The target is PaaY, a bacterial protein associated with the degradation of phenylacetic acid.

Target sequence: MVKVYSIEGVTPVVDPSAYVHPSACLIGDVIIGPECYIGPNACLRGDFGRIFIGKGANIQDCCIVHGFPERDTVVGENGHIGHGAVLHCCLIGRNALVGMNAVVMDKAEVGESSIVAAMAFVKAGMLVPPKTLVAGIPAKVVRALTEQEMAWKVEGTVLYQHLARRSLATMVETEALTEVEADRKRIILPEIKPLIEAKAEWAEAALEDPPE

Starting minibinder, 63 residues: GQIYTNSDLSDDDKKAAYAAVAAAQKDGDDIVEAKAELDIDGEGYEEYNVIYDVANDRVYVFD

Modelled complex:
């Protein structure tokens, strides 16, 4: 059962179509829209300010999202928040991707469809333009994204929306097996039909090594 | 790298940025990439990258 906490009479709201892993922690003024995926050990703490997670967004495992009074912390529709990212009083535009272990600070805005590279530090107040790659510590705009890179991002986000449905349907707490099964089945991902035609493998390779 | 938007730019720099956008813009673009010579700091003209968000009528200027 998901750990959900009310504080000062404010209770997290979770759309019934969203998946929230039982190890996630939701506190106070948190609003999770439909078709979201909230991964293991994510902490969404709306005890200083409101957190809003838009439709189809994902907050991956070990992410920290903390609200603050100056403005709502928002992840827009289809926002894609990678493993271990930290969001603090910021706006993540629709379709944007925040790479694993990136940090996005107060009043920063990540423009629509932009990608924040893994481990980047987006300084307070930074206005990331739409459809750009930003990277580094502190983060800088590297370049505009290609159509292939944006399509790759869309395909990745669709996989997490599908994972939310799979998780709602099939995830159960159990005990580990002590021996490998003789006819052990494999998880088989359904064919994902991209909304945009994309050549994902080379796009993924281009995003693995953030610029210095 | 600081990023400047419409309210951060002088009238002259804004005019130059939008002129560069107009020259680069293609039919159906949602985002326009351009380069413009701007005097952001009053210390001389330098080449800046310009990103224009068509739907919101907003430029982003950065080096």
């Amino acid at each position: 059962m998901v750990k959900v906490y009310s504080i000062e009479g404010v209770t997290p709201v979770v759309d019934p179509s969203a998946y929230v892993h039982p190890s996630a922690c939701l506190i106070g003024d948190v609003i999770i829209g439909p078709e979201c995926y909230i991964g293991p050990n994510a902490c969404l703490r709306g005890d200083f300010g409101r957190i809003f997670i838009g439709k189809g967004a994902n907050i991956q495992d070990c992410c920290i999202v903390h609200g603050f009074p100056e403005r709502d912390t928002v992840v827009g529709e289809n926002g894609h928040i990678g493993h271990g990212a930290v969001l603090h009083c910021c706006l993540i535009g629709r379709n944007a991707l925040v790479g694993m272990n990136a940090v996005v600070m107060d009043k920063a805005e990540v423009g629509e469809s932009s990608i924040v590279a893994a481990m980047a530090f987006v300084k307070a107040g930074m206005l990331v333009p739409p459809k750009t790659l930003v990277a580094g510590i502190p983060a800088k705009v590297v370049r505009a994204l290609t159509e292939q890179e944006m399509a790759w991002k869309v395909e990745g986000t669709v996989l997490y929306q599908h994972l939310a449905r799979r998780s709602l349907a099939t995830m159960v707490e159990t005990e580990a097996l002590t021996e490998v099964e003789a006819d052990r089945k494999r998880i088989i991902l359904p064919e994902i039909k991209p909304l945009i035609e994309a050549k994902a493998e080379w796009a993924e390779a281009a995003l693995e090594d953030p610029p210095e | 790298g600081q990023i400047y938007t419409n309210s951060d730019l002088s009238d002259d720099d804004k005019k130059a940025a939008y002129a560069a956008v107009a020259a680069a813009q293609k039919d159906g673009d949602d985002i326009v990439e351009a380069k413009a010579e701007l005097d952001i700091d009053g210390e001389g003209y330098e080449e800046y990258n310009v990103i224009y968000d068509v739907a919101n009528d907003r430029v982003y200027v950065f080096d």

The site on PaaY is made mostly of loops and strands. It includes a nonpolar loop segment, L127, V128, P129 and P130, the strand residues T132, V141 and A144, and charged residues such as R94, E109, E112, K131 and E147.

All structures and outcomes described here are computed, and none comes from an experiment. Each variant is built on the current lead and compared with it. At first that is the starting design, which the model cannot place reliably on the target.

Q: What does R58->L, in the binder's third strand, do to the design?

A: The variant ranks worse and is set aside. Leucine replaces a long, positive side chain with a shorter, nonpolar one, but neither design has a dependable pose, so contacts cannot explain the difference.

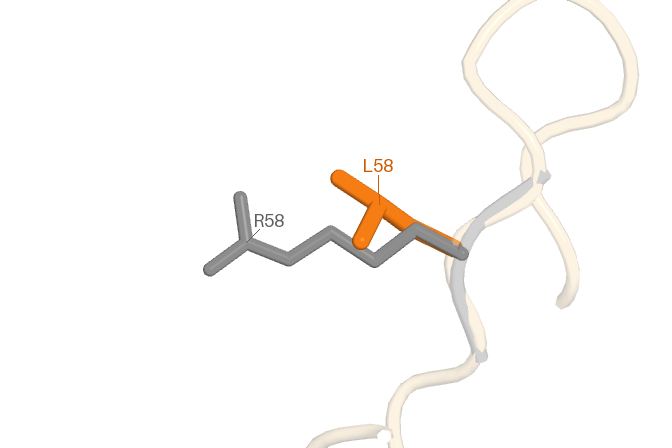
R58->L, with the old binder laid onto the new pose, the old side chain gray and the new one orange; target residues, blue in close-ups, are too distant to be drawn here. These views use one predicted model apiece and draw its polar contacts as dashes; the text goes by what most predictions agree on, which may be fewer bonds.

Q: How do two loop mutations, I3->V/N56->R, fare together?

A: They rank better, and this variant becomes the current lead. The binder now takes a defined position, with V3 resting against the target's P129 and R56 just grazing the target's L91 and E109. A small nonpolar side chain suits a proline ring, and arginine complements a nearby glutamate, but the gain cannot be assigned to either mutation alone.

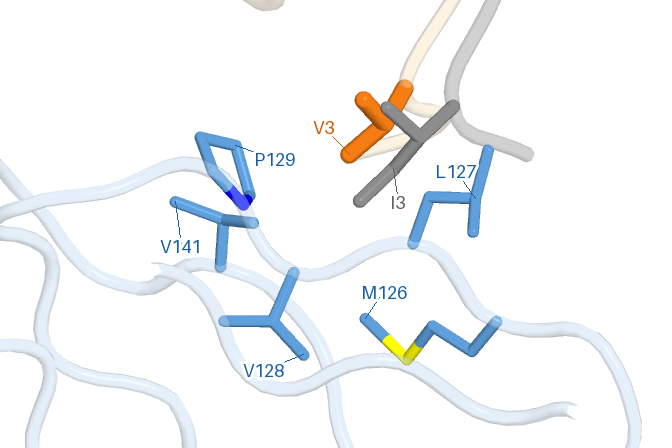
I3->V beside the target's M126, L127, V128, P129 and V141.

Q: What follows from S7->D/I31->L/E37->Y, one mutation in a loop and two in the first strand?

A: Predicted affinity falls, and the current lead stays. Binder positions 7 and 37 make no lasting contact before or after. I31 lies against the target's E112, P130 and K131, whereas leucine keeps only the last two, and the binder's D30 also loses its closeness to E112. Leucine's different branching may fit less well, though the other mutations could contribute.

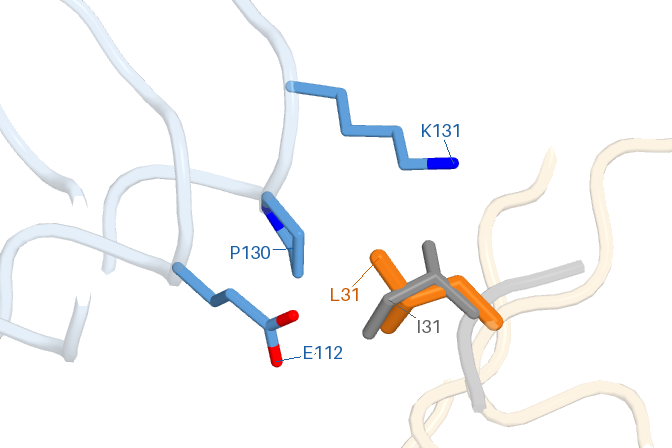
I31->L with the target's E112, P130 and K131.

Q: How does the calculation treat R58->I?

A: It strongly disfavors the mutation. In the current lead, R58 forms a salt bridge with the target's E109. Isoleucine has no charge to offer that glutamate, which may be why the variant has no reliable pose.

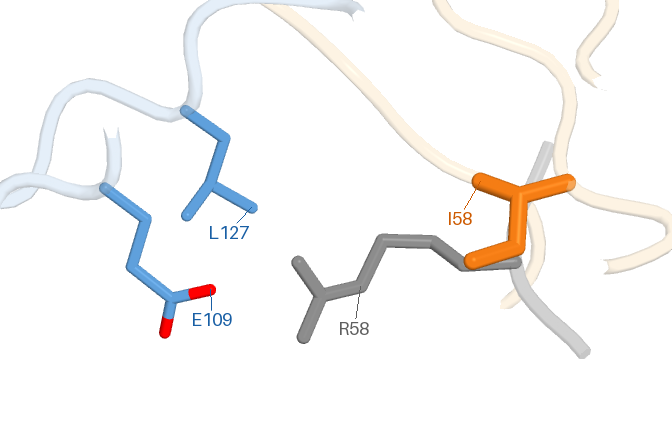
R58->I near the target's E109 and L127.

Q: What is the effect of E33->Y, in the first strand?

A: It is predicted to be harmful. E33 sits near the target's E147, so removing its negative charge might have been expected to ease repulsion. Instead, the binder's placement becomes uncertain, a result this contact does not explain.

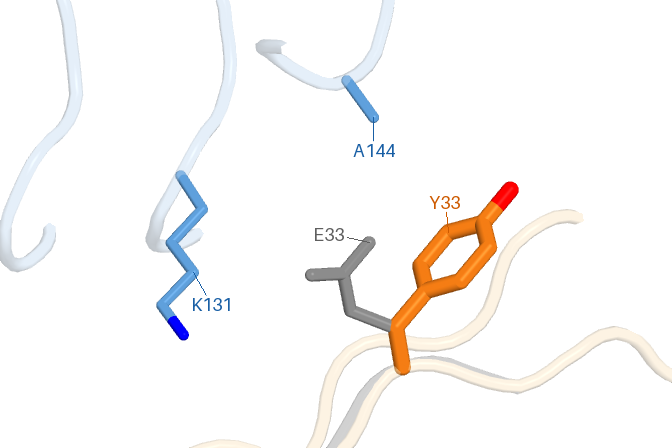
E33->Y with the target's K131 and A144.

Q: Where does E37->Y/R56->N/R58->N stand against the current lead?

A: It ranks worse. Position 37 still has no steady partner, and the asparagines give up both R56's light touch and R58's salt bridge to the target's E109. The binder shifts: its D30 pairs with the target's K131, and its E33 rests on the target's A144 and hydrogen-bonds to that backbone. D30 also leaves the target's E112, while binder V3 and I51 come off the target's P129 and P130. The new contacts apparently do not repay the losses.

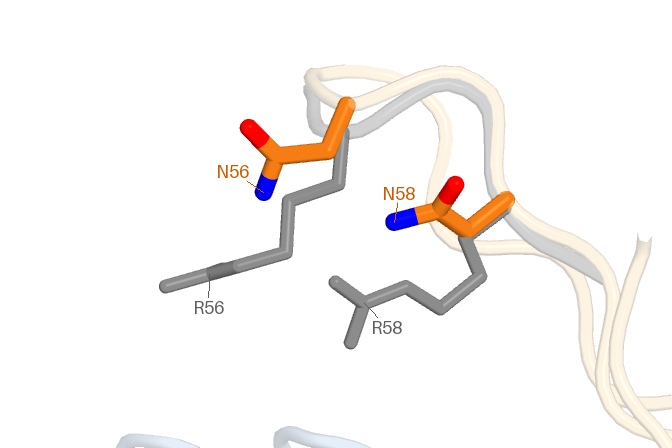
R56->N/R58->N, with the old binder laid onto the new pose and no target residue near enough to draw.

Q: What happens with three strand mutations, I31->V/E33->R/Y60->T?

A: Predicted affinity falls sharply, and the model no longer settles on a pose. In the current lead, Y60 spreads from the third strand across the target's L127, V128, P129 and P130, a surface threonine is probably too small to cover. Valine also shortens the packing side chain at position 31, and arginine reverses the charge at 33, so the blame cannot be divided.

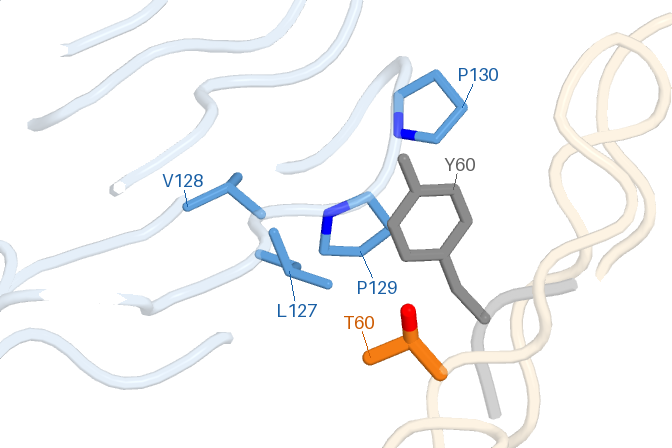
Y60->T against the target's L127, V128, P129 and P130.

Q: How does a small polar replacement, R58->T, compare?

A: It is disfavored. The salt bridge to the target's E109 disappears, and the contacts elsewhere change just as they do with E37->Y/R56->N/R58->N, including the loss of packing by binder V3 and I51. One mutation is enough to do this, suggesting that R58 helps hold the binder in register over the target's prolines.

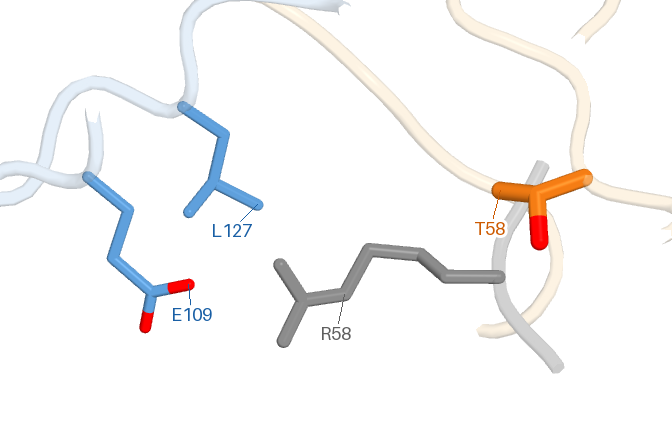
R58->T beside the target's E109 and L127.

Q: And what of R58->H?

A: This variant ranks far worse, with no trustworthy placement. Histidine is shorter than arginine and mostly uncharged at neutral pH. Like the other replacements tried here, it probably lacks the reach and charge to pair with the target's E109.

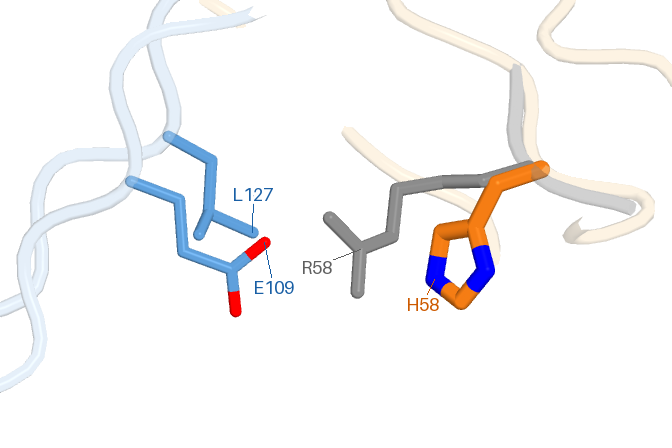
R58->H, with the variant laid onto the earlier design's pose near the target's E109 and L127.

Q: What does the charge reversal D30->R, in a binder loop, bring?

A: Predicted affinity rises greatly, making this the current lead. D30 holds a negative charge close to the target's E112, and arginine turns that likely repulsion into a salt bridge. R30 also lies against the target's R94, a meeting of like charges that seems to be tolerated. Nearby, the binder's E33 gains packing and a salt bridge with the target's K131.

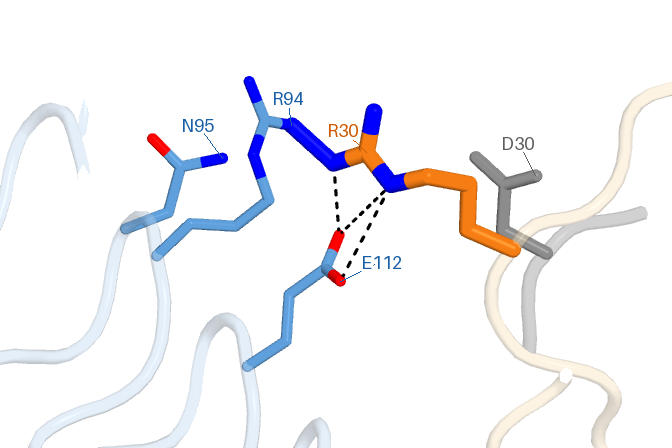
D30->R among the target's R94, N95 and E112.

Q: How does the design respond to two tyrosines, R30->Y/D53->Y?

A: The pair is predicted to be very harmful, and the pose becomes unreliable. Tyrosine cannot replace R30's salt bridge to the target's E112. D53, in the second strand, only brushes the target's P130, and a bulky ring may be hard to fit there. Either mutation, or both, could be responsible.

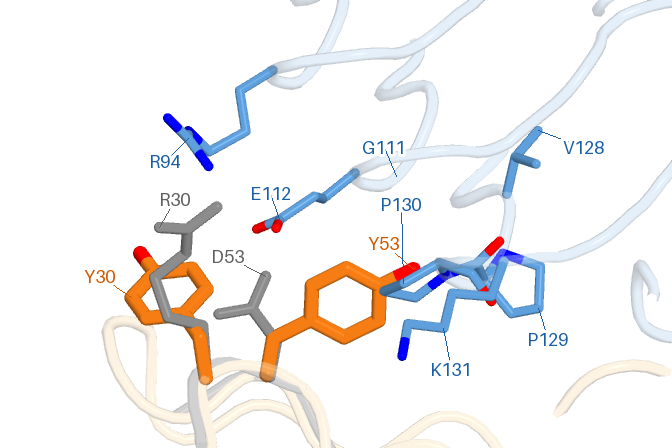
R30->Y/D53->Y, with the variant laid onto the earlier design's pose near target residues including R94, E112, P130 and K131.

Q: What comes of I51->T, in the second strand?

A: It ranks worse. Both side chains touch the target's P130, so the difference probably lies in the quality of the contact. Threonine is smaller and brings a hydroxyl group to a nonpolar ring that offers it no hydrogen bond.

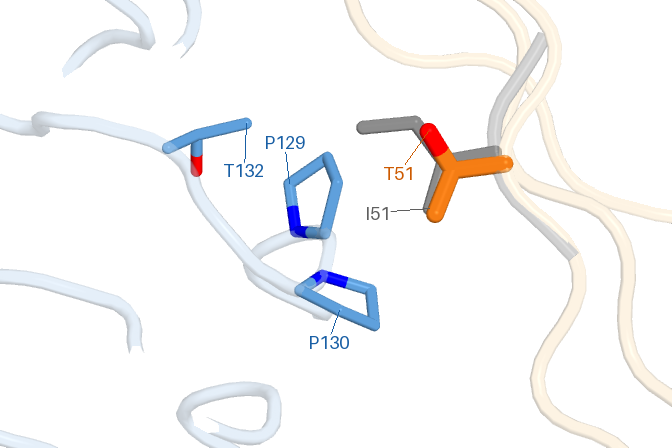
I51->T with the target's P129, P130 and T132.

Q: How is V3->W/I31->L/F62->Y judged?

A: The calculation strongly disfavors it. W3 keeps valine's contacts with the target's P129 and V141 and adds T132. However, F62 in the third strand lies on those same residues, and Y62 has no steady hold on any of them. L31 retains isoleucine's partners, while binder E33 stops packing against the target's K131. The large tryptophan may crowd position 62 off their shared patch, though no variant tests it alone.

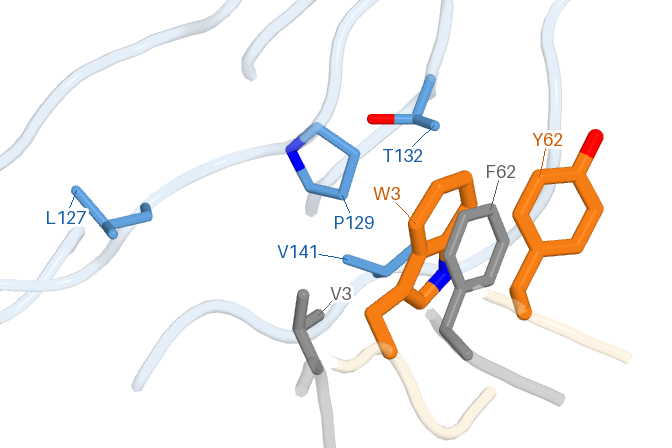
V3->W/F62->Y with the target's L127, P129, T132 and V141.

Q: What is the result of R30->E/R58->T?

A: Predicted affinity drops steeply. The salt bridges to the target's E112 and E109 both go, as does R58's packing against the target's L127. In a shifted pose, binder E30, E33 and I51 gain contacts with the target's K131, A144 and P129, respectively. Meanwhile binder V3 leaves P129 and V141, and binder I31 leaves E112. This fits the idea that the two arginines position the binder.

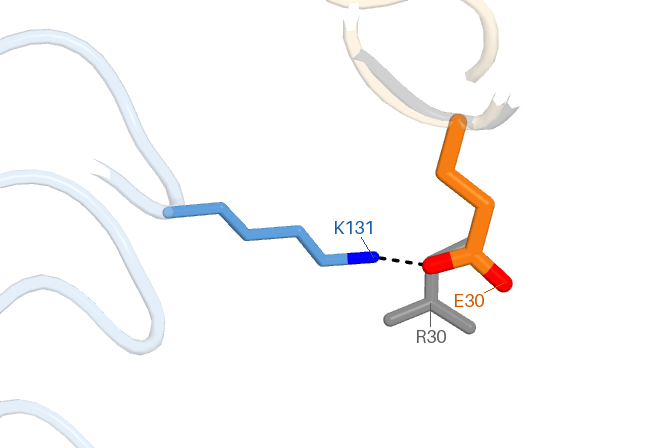
R30->E and the target's K131, with the old binder laid onto the new pose.

Q: How does Q25->R/I51->V/F62->Y fare?

A: It ranks better and becomes the current lead. Binder position 25, in a loop, has no stable target contact in either form. V51 stays on the target's P130 and, unlike threonine, is wholly nonpolar. With valine at position 3, Y62 keeps phenylalanine's contacts with the target's P129, T132 and V141. The partners are unchanged, so they do not reveal which mutation supplies the gain.

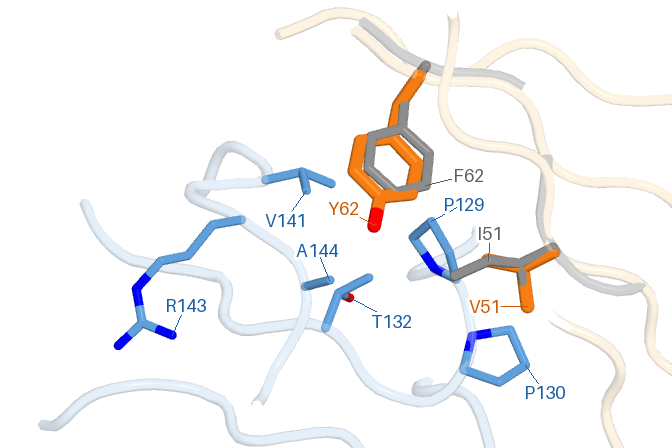
I51->V/F62->Y with the target's P129, P130, T132, V141, R143 and A144.

This variant is the best design overall. It carries I3->V/Q25->R/D30->R/I51->V/N56->R/F62->Y, ranks far better than the start, and has a confidently predicted interface.

Final sequence: GQVYTNSDLSDDDKKAAYAAVAAARKDGDRIVEAKAELDIDGEGYEEYNVVYDVARDRVYVYD

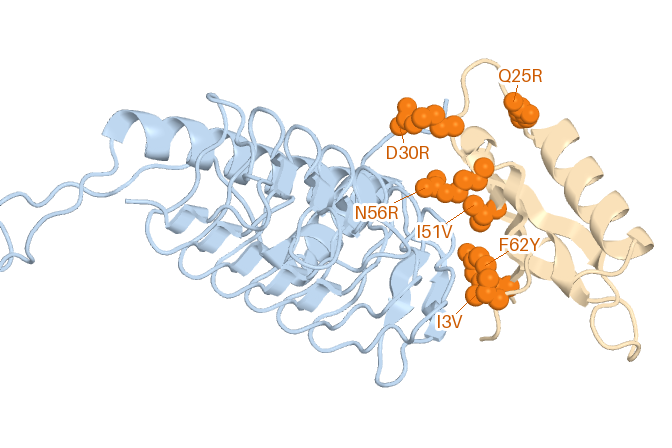
The final complex, with the target pale blue, the binder pale orange and the side chains that differ from the start as orange spheres.

The predictions favor a binder that covers the target's L127 to P130 segment and neighboring strand residues with nonpolar surface. That means aromatic rings at binder positions 60 and 62 and compact aliphatic side chains at 3, 31 and 51. The binder's G1 adds a backbone hydrogen bond to the target's V141.

Around this patch, the predictions favor complementary charges: arginine at 30 for the target's E112, arginine at 58, supported by another at 56, for its E109, and glutamate at 33 for its K131. Single mutations give the strongest evidence for positions 30 and 58. The calculation argues against an acid at 30, a shorter or uncharged residue at 58, tyrosine at 33 and threonine at 51. Tryptophan at 3, leucine at 31 and a small residue at 60 also call for caution, although they appear only in combination with other mutations.